Antibody mutations against an LprI family lysozyme inhibitor

The target is an Escherichia coli protein of the LprI family of lysozyme inhibitors, possibly just one domain of it. Its site is a mostly helical surface mixing charged, polar and hydrophobic side chains.

Target sequence: RMAFANADSDLSTVWSKLTPAKKKDLLPSQRQWIKTKDAMCGKVSMQGTDAEVKKMVDCQTQMTLSRIAFLRKQ

Starting antibody Fv: VH: EVQLQESGPGLVKPSQSLSLTCTVTGYSITIRYDWNWLRQLPGNKLEWMGYISFDGKTNYNPSLKRRISITRDTSKNQFFLQLNSVTTEDTATYYCARLDTLTDDRMDYWGQGTSVTVSS VL: DIQMTQTTSSLSASLGDRVTISCRASQDIDKFLNWYQQKPDGTVKLLIYYTSELHSGVPSRFSGSGSGTDYSLTISNLDQDDIATYFCQQYDSSPFTFGGGTKLEIK

The predicted pose of the binder on its target:
Amino acid sequence: RMAFANADSDLSTVWSKLTPAKKKDLLPSQRQWIKTKDAMCGKVSMQGTDAEVKKMVDCQTQMTLSRIAFLRKQ
Amino acid sequence: EVQLQESGPGLVKPSQSLSLTCTVTGYSITIRYDWNWLRQLPGNKLEWMGYISFDGKTNYNPSLKRRISITRDTSKNQFFLQLNSVTTEDTATYYCARLDTLTDDRMDYWGQGTSVTVSS
Amino acid sequence: DIQMTQTTSSLSASLGDRVTISCRASQDIDKFLNWYQQKPDGTVKLLIYYTSELHSGVPSRFSGSGSGTDYSLTISNLDQDDIATYFCQQYDSSPFTFGGGTKLEIK
């Protein structure tokens, strides 16, 4: 879905602009955030009904947008 | 499913340029990840050559200095290696690979590899 | 550049065995180390990242450990499918560098 791809791309951009020192400081929380997101939303997949896939994608997108906002403040 | 596949000439003469293509299916190279070239020299010596990022920025191994250029064609979902002024020491198996950088840098999908011989 | 050394270039073991492959870095790499498997046909797959994190789909009989300069990959209950060359790779500093590989053969 385009909205998720855009959020995913934006996250990668924000992360890539952090200094090496900031990345090292944030790495444990970044790893944990990914695990939490996948546990809450389900891993990104096209398996399931259209409603199940949409729910997972919307959850993944919203959590990703929230993480972007957090990282921009760092 | 994400797949990467290398293609190009298997034989190149010394002093010429080596040109390879990586064709990516199952994921757009403009969304995320860094898109890498590596090579395996004789004796199992794996060497990271460089990447082109999803946003088009490049990063090269200093050991290849100004001989290397990595470019892409986003409409074909392909990225390219050019290595100039090759010698027999550039004989290797060349790989393309996807680098995930969102947490720990790691190459999670590799092409099958393509053999290139530099010989007169 | 950070040099990665796999002192053992070749290793022979029996089905069902437990083997350990060693990797040493020329400086502290703070656990920023990956393991890759290269099958005899040349195909390469990621096994482990950040010293001990299993990549998705990798059997749990693979495990990794280490810190500082000394790292290892352990393969339990060796299977015929484990015939391969194993490479460590550091990502603590650019450029990424790889060990020389350890070829695993099954007797």
């Amino acid at each position: 879905r385009m909205a998720f791809a855009n959020a995913d791309s934006d996250l990668s951009t924000v992360w890539s602009k952090l200094t090496p020192a900031k990345k090292k400081d944030l790495l444990p929380s970044q790893r944990q955030w990914i695990k939490t997101k996948d546990a809450m939303c389900g891993k990104v997949s096209m398996q399931g009904t259209d409603a199940e896939v949409k729910k997972m994608v919307d959850c993944q997108t919203q959590m990703t947008l929230s993480r972007i906002a957090f990282l921009r403040k760092q | 499913e994400v797949q990467l596949q290398e293609s190009g000439p298997g034989l190149v003469k010394p002093s010429q340029s080596l040109s390879l293509t990586c064709t990516v299916t199952g994921y757009s190279i403009t969304i995320r990840y860094d898109w890498n070239w590596l090579r395996q020299l004789p004796g199992n010596k794996l060497e990271w050559m460089g990447y082109i990022s999803f946003d088009g920025k490049t990063n090269y191994n200093p050991s290849l200095k100004r001989r290397i250029s990595i470019t892409r064609d986003t409409s074909k979902n392909q990225f390219f290696l050019q290595l100039n002024s090759v010698t027999t020491e550039d004989t290797a198996t060349y790989y393309c690979a996807r680098l995930d950088t969102l947490t720990d840098d790691r190459m999670d999908y590799w092409g099958q590899g393509t053999s290139v011989t530099v010989s007169s | 550049d950070i040099q990665m050394t796999q002192t053992t270039s070749s290793l022979s073991a029996s089905l069902g065995d437990r083997v350990t492959i060693s990797c040493r870095a020329s400086q502290d790499i703070d656990k920023f180390l990956n393991w890759y498997q290269q099958k005899p046909d040349g195909t390469v797959k990621l096994l482990i990242y950040y010293t001990s994190e299993l990549h998705s789909g990798v059997p749990s009989r693979f495990s990794g450990s280490g810190s500082g300069t000394d790292y290892s990959l352990t393969i339990s209950n060796l299977d015929q499918d484990d015939i391969a060359t194993y490479f460590c790779q550091q990502y603590d500093s650019s450029p990424f560098t790889f060990g020389g590989g350890t070829k695993l053969e099954i007797k």

HC and LC mark the antibody's heavy and light chains, each numbered sequentially, and residues without either label belong to the target. All structures and mutation effects here come from computer prediction, not measurement. Each mutant is built on and compared with the running best, initially the starting Fv, and its mutations carry forward only if it is favored.

1. What does HC Leu102→Asp / LC Glu53→Asn do? Prediction: The mutant is strongly disfavored by the calculation. HC Leu102, in CDR-H3, lies against Leu11, Trp15 and Ile34, its backbone hydrogen-bonding to Trp15 and Gln30, while LC Glu53 pairs with Lys35. The mutant cannot be placed reliably, but a short carboxylate plausibly suits those hydrophobic neighbors poorly.

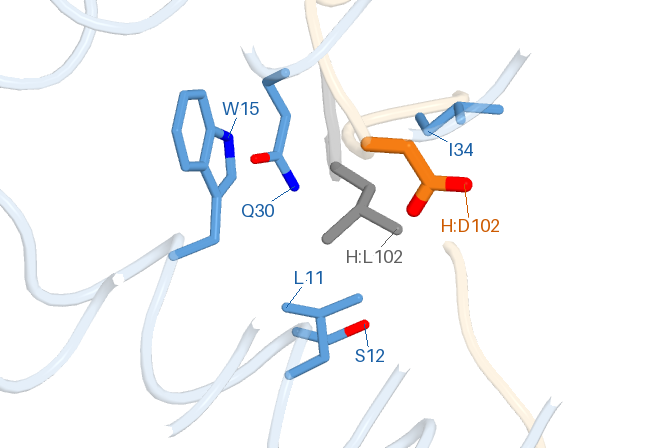
HC Leu102→Asp near Leu11, Trp15 and Ile34, with the old side chain gray, the new one orange and target residues blue. Only one of the repeated predictions is pictured each time, with dashes for its possible hydrogen bonds; some don't hold up in repeat predictions, and the text doesn't count them.

2. How does HC Asp104→Ser / LC Tyr50→Met fare? Prediction: Predicted affinity is far lower, and the binding geometry is uncertain. Both original residues engage Arg31, HC Asp104 through a salt bridge and LC Tyr50, in CDR-L2, by resting against it. Losing the charge, the ring or both could be responsible.

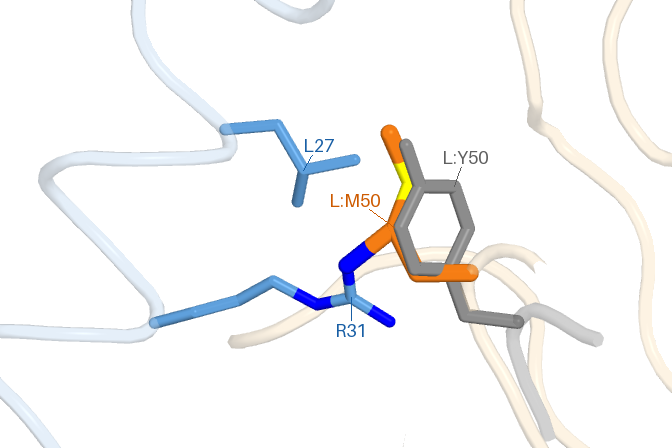
LC Tyr50→Met with Leu27 and Arg31.

3. What follows from HC Phe54→His / HC Leu102→Arg? Prediction: This mutant is predicted to bind more weakly. HC His54, in CDR-H2, keeps the contacts with Ser12 and Thr13 and adds a hydrogen bond to Thr13, but HC Arg102 only grazes Trp15, Gln30 and Ile34. Elsewhere, contacts with Ala5 and Lys35 disappear, and HC Lys57 nears the like-charged Lys17.

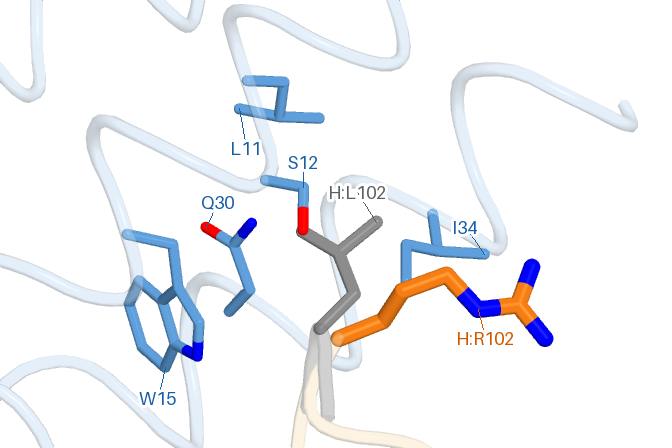
HC Leu102→Arg with Leu11, Trp15, Gln30 and Ile34.

4. And HC Phe54→Ile / HC Thr101→Leu? Prediction: A large drop in affinity is expected, and no dependable complex emerges. The flat ring over Ser12 and Thr13 becomes a branched chain, while HC Thr101, whose backbone bonds to Trp15, gains bulk and loses its hydroxyl. Either change might spoil the fit.

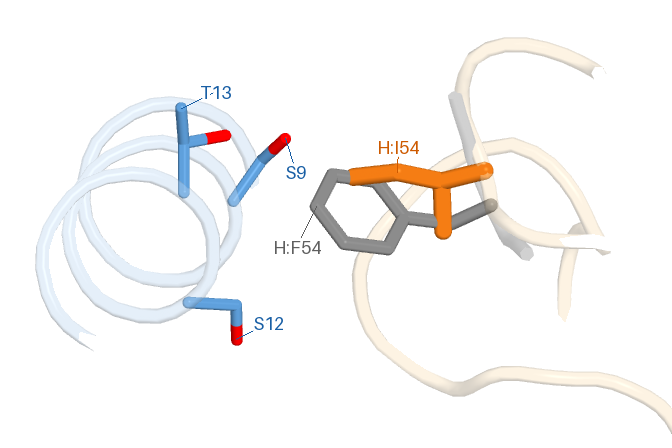
HC Phe54→Ile laid onto the earlier design's pose, with Ser9, Ser12 and Thr13.

5. What about HC Tyr27→Val / HC Leu102→Ile? Prediction: The calculation disfavors it. HC Val27 gives up a faint contact with Asp8. HC Ile102 retains Leu11 and the backbone bond to Gln30 but loses Trp15 and Ile34, suggesting that shape matters here even between isomers.

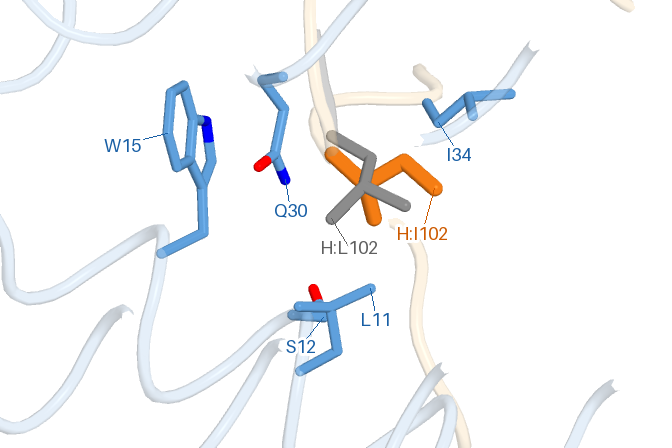
HC Leu102→Ile with Leu11, Trp15, Gln30 and Ile34.

6. Where does HC Leu102→Gln / LC Phe32→Tyr lead? Prediction: The mutant is predicted to bind more tightly and becomes the running best. HC Gln102 leaves Trp15 and Ile34, keeps Leu11 and Gln30, and hydrogen-bonds to Ser12 and to the side chain and backbone of Asp8. A neutral amide can both donate and accept such bonds, which may explain the gain, though the two mutations are not separated. LC Tyr32, in CDR-L1, keeps its predecessor's contacts with Lys24 and Leu27. Nearby, HC Thr101 switches its bond from Trp15 to Ser12, HC Thr103 leaves Gln30 and Arg31, and LC Asp92 adds a backbone bond to Lys24.

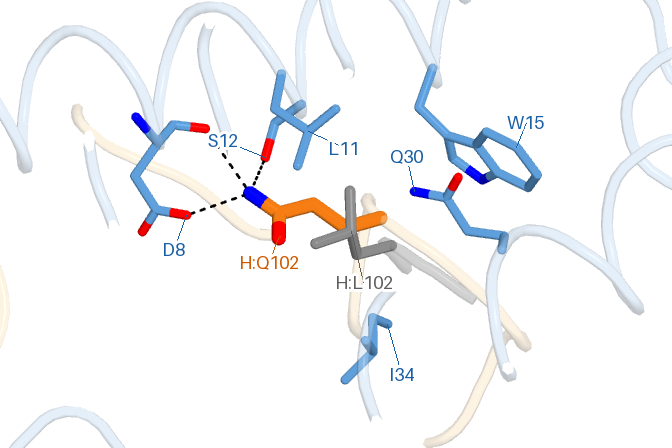
HC Leu102→Gln with Asp8, Leu11, Ser12 and Gln30.

7. What happens with HC Arg32→Asn / HC Phe54→Leu? Prediction: Binding is modelled as much weaker, with no trustworthy placement. HC Arg32, in CDR-H1, forms a salt bridge with Asp8 that neutral asparagine cannot reproduce. The ring over Ser12 and Thr13 goes too, so the cause is ambiguous.

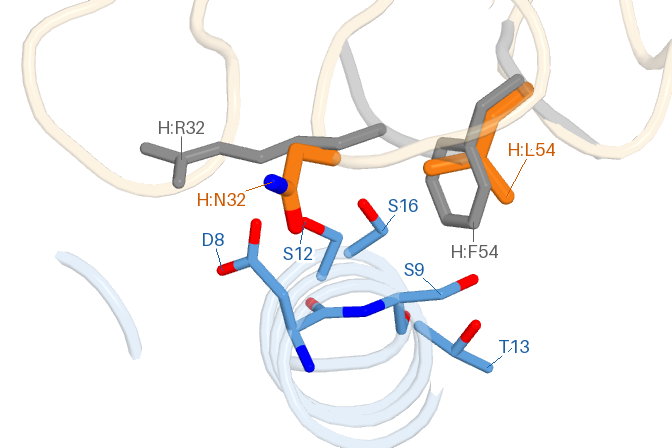
HC Arg32→Asn / HC Phe54→Leu laid onto the earlier design's pose, with Asp8, Ser12 and Thr13.

8. How about HC Phe54→Trp / HC Asp104→Glu? Prediction: The pair is expected to reduce affinity sharply, and the complex is poorly defined. Aromatic character and negative charge both survive, but each side chain grows. The fit against Ser12 and Thr13, or against Arg31, may therefore depend on size.

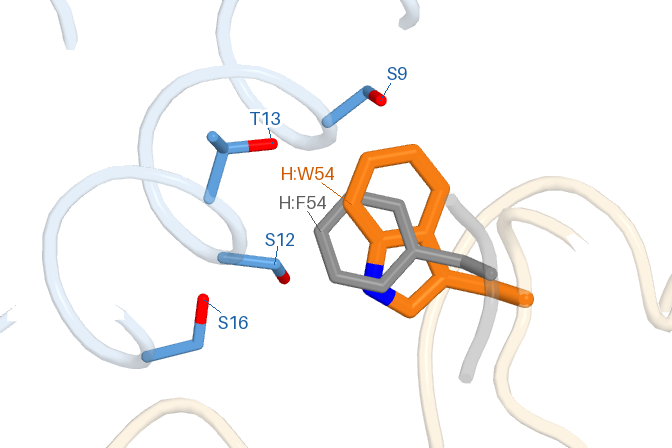
HC Phe54→Trp with Ser9, Ser12, Thr13 and Ser16.

9. What comes of HC Leu99→Val / LC Tyr50→Phe? Prediction: Predicted affinity is higher, and both mutations join the running best. HC position 99 has no persistent target contact before or after, and LC Phe50 rests against Arg31 as the tyrosine did. The hydroxyl appears dispensable, but the contacts do not explain the gain.

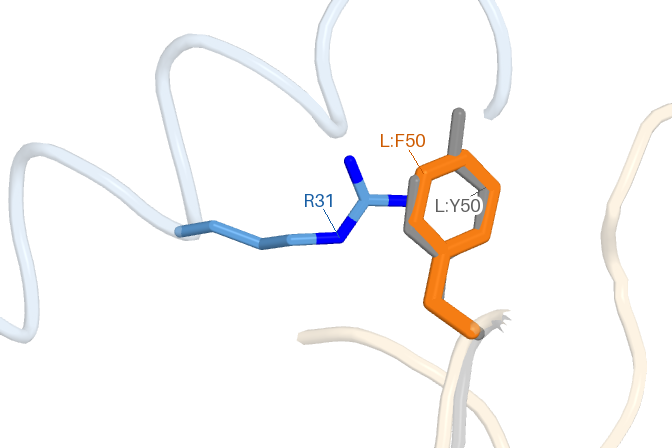
LC Tyr50→Phe beside Arg31.

10. What is the effect of HC Asp104→Ser / LC Tyr32→His? Prediction: The calculation strongly disfavors this mutant and cannot place it with confidence. Serine again removes the charge that pairs with Arg31, while histidine offers Lys24 and Leu27 a smaller, more polar ring. Sharing a mutation with mutant 2 casts suspicion on the lost salt bridge.

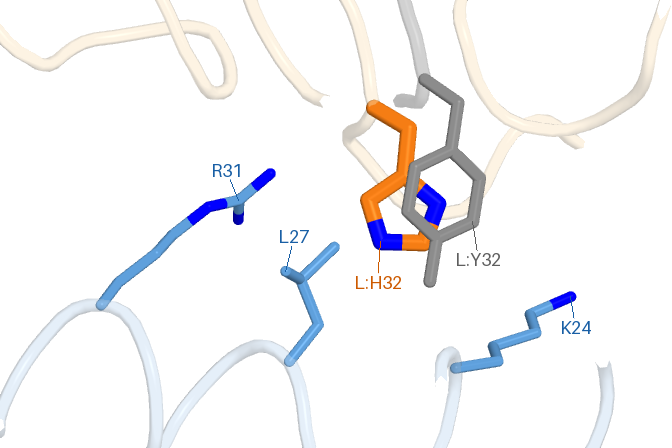
LC Tyr32→His with Lys24, Leu27 and Arg31.

11. How does HC Ile31→Phe / HC Thr101→Ala compare? Prediction: It is predicted to bind far more weakly. HC Ile31 touches Ser9 and bonds to it through its backbone, whereas the phenylalanine meets Ala5 instead. HC Ala101 lacks the hydroxyl to bond with Ser12, and HC Phe54 loses Thr13. Together, these changes seem to loosen the hold on this helix.

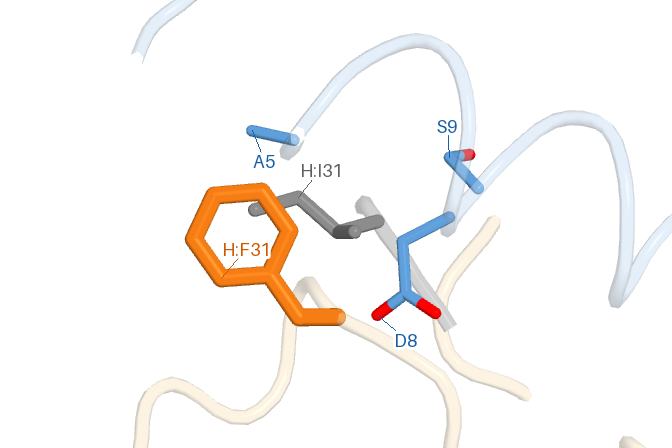
HC Ile31→Phe with Ala5, Asp8 and Ser9.

12. What does HC Asp104→Asn / LC Glu53→His bring? Prediction: Predicted affinity falls steeply. HC Asn104 leaves Arg31 to hydrogen-bond with Trp15 and Lys23, and LC His53 loses the salt bridge to Lys35. HC Asp105 takes over Arg31, but the like-charged HC Arg106 also comes close. HC Thr103 moves from Ile34 to Leu27, which LC Tyr32 loses. Without its charge at 104, the heavy-chain loop apparently settles differently.

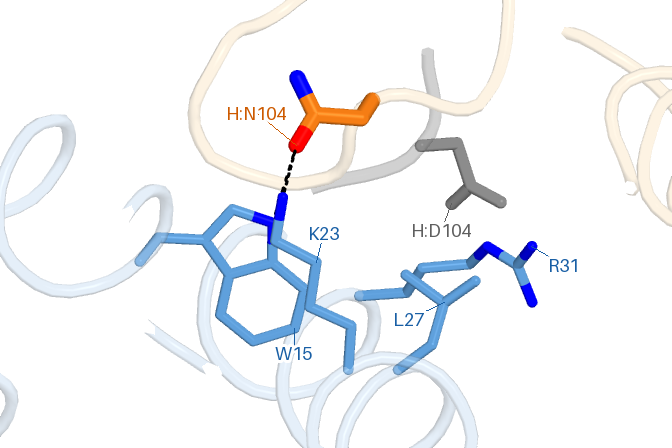
HC Asp104→Asn with Trp15, Lys23, Leu27 and Arg31.

13. What about HC Asp100→Glu / LC Glu53→Ala? Prediction: These mutations are expected to enhance affinity, and they enter the running best. HC position 100 makes no steady target contact in either form, and LC Ala53 gives up the salt bridge to Lys35. The contacts leave the gain unexplained, but that bridge looks expendable, so the partner mutations are the likelier culprits in mutants 1 and 12.

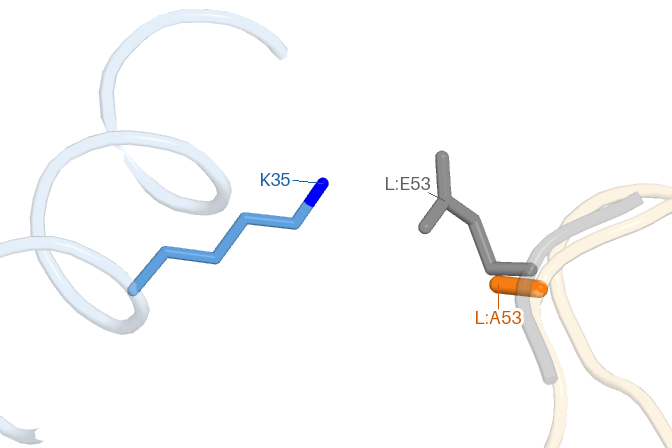
LC Glu53→Ala near Lys35.

14. And HC Arg32→Lys / LC Phe50→Val? Prediction: Much weaker binding is predicted. HC Lys32 keeps the salt bridge to Asp8 but loses the contact with Ser12, and LC Val50 still touches Arg31. Arginine's broad guanidinium group or phenylalanine's ring may supply a fit that the replacements cannot.

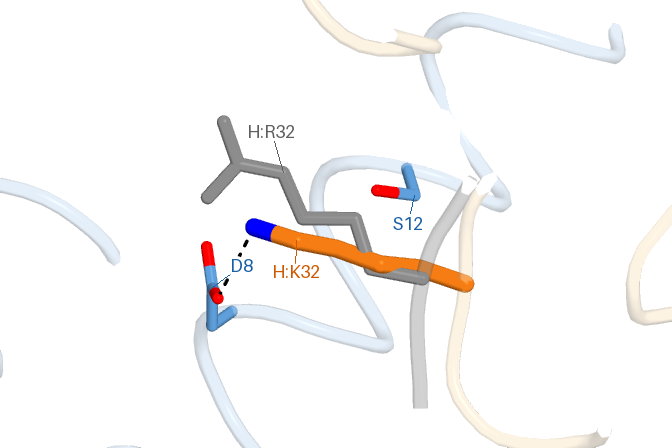
HC Arg32→Lys with Asp8 and Ser12.

15. What results from HC Arg32→Tyr / HC Thr103→Tyr? Prediction: The mutant is heavily disfavored by the calculation, and its position on the target is unresolved. One tyrosine removes the positive partner of Asp8. The other puts a large ring where threonine meets Ile34, possibly crowding that helix.

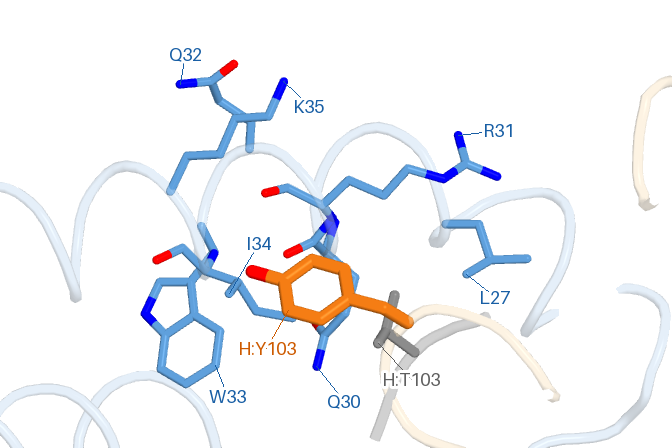
HC Thr103→Tyr laid onto the earlier design's pose, with Gln30, Arg31 and Ile34.

16. How does HC Phe54→Val / HC Asp104→Ser turn out? Prediction: Affinity is computed to be far lower, with no reliable binding mode. Valine offers Ser12 and Thr13 less surface than the ring, and serine cannot form the salt bridge with Arg31. Either loss could account for the result.

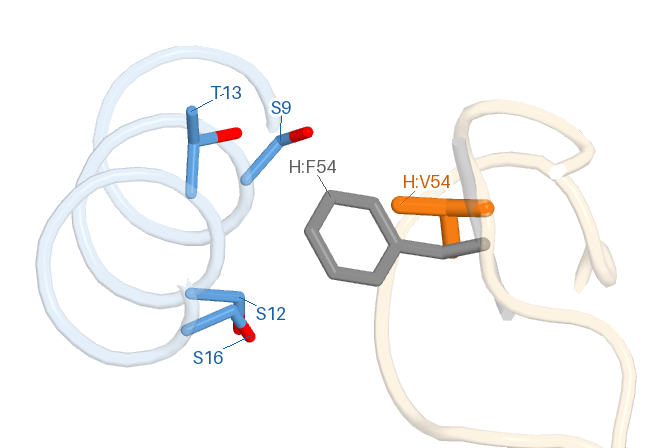
HC Phe54→Val laid onto the earlier design's pose, with Ser9, Ser12 and Thr13.

The overall best is mutant 13, carrying HC Leu99→Val / HC Asp100→Glu / HC Leu102→Gln / LC Phe32→Tyr / LC Tyr50→Phe / LC Glu53→Ala. It is predicted to bind far more tightly than the starting Fv, with a confidently modelled interface.

Final sequence: VH: EVQLQESGPGLVKPSQSLSLTCTVTGYSITIRYDWNWLRQLPGNKLEWMGYISFDGKTNYNPSLKRRISITRDTSKNQFFLQLNSVTTEDTATYYCARVETQTDDRMDYWGQGTSVTVSS VL: DIQMTQTTSSLSASLGDRVTISCRASQDIDKYLNWYQQKPDGTVKLLIYFTSALHSGVPSRFSGSGSGTDYSLTISNLDQDDIATYFCQQYDSSPFTFGGGTKLEIK

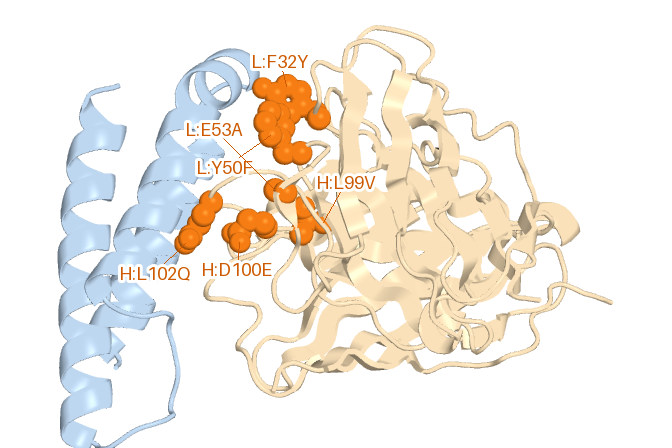
The final complex, with the target pale blue, the binder pale orange and side chains that differ from the start as orange spheres.

What, then, does this target want? Because mutations come in pairs, preferences at single positions remain inferences. Along the helix from Asp8 to Thr13, the predictions favor HC Arg32 for the salt bridge to Asp8, HC Ile31 against Ser9, the HC Thr101 hydroxyl bonded to Ser12, and the HC Phe54 ring over Ser12 and Thr13. At HC 102 they favor glutamine, a neutral amide that bonds to Asp8 and Ser12 while touching Leu11.

Across the rest of the site, they favor a short acid, HC Asp104, and an aromatic ring, LC Phe50, against Arg31. The small HC Thr103 meets Ile34, LC Tyr32 covers Lys24 and Leu27, and LC Asp92 pairs with Lys24. A partner for Lys35 appears optional.

The predictions argue against a charged residue at HC 102, a neutral or longer one at HC 104, and a nonaromatic one at LC 50. Every mutant that replaces HC Arg32 or HC Phe54 is also disfavored, even when the charge or aromatic character is kept.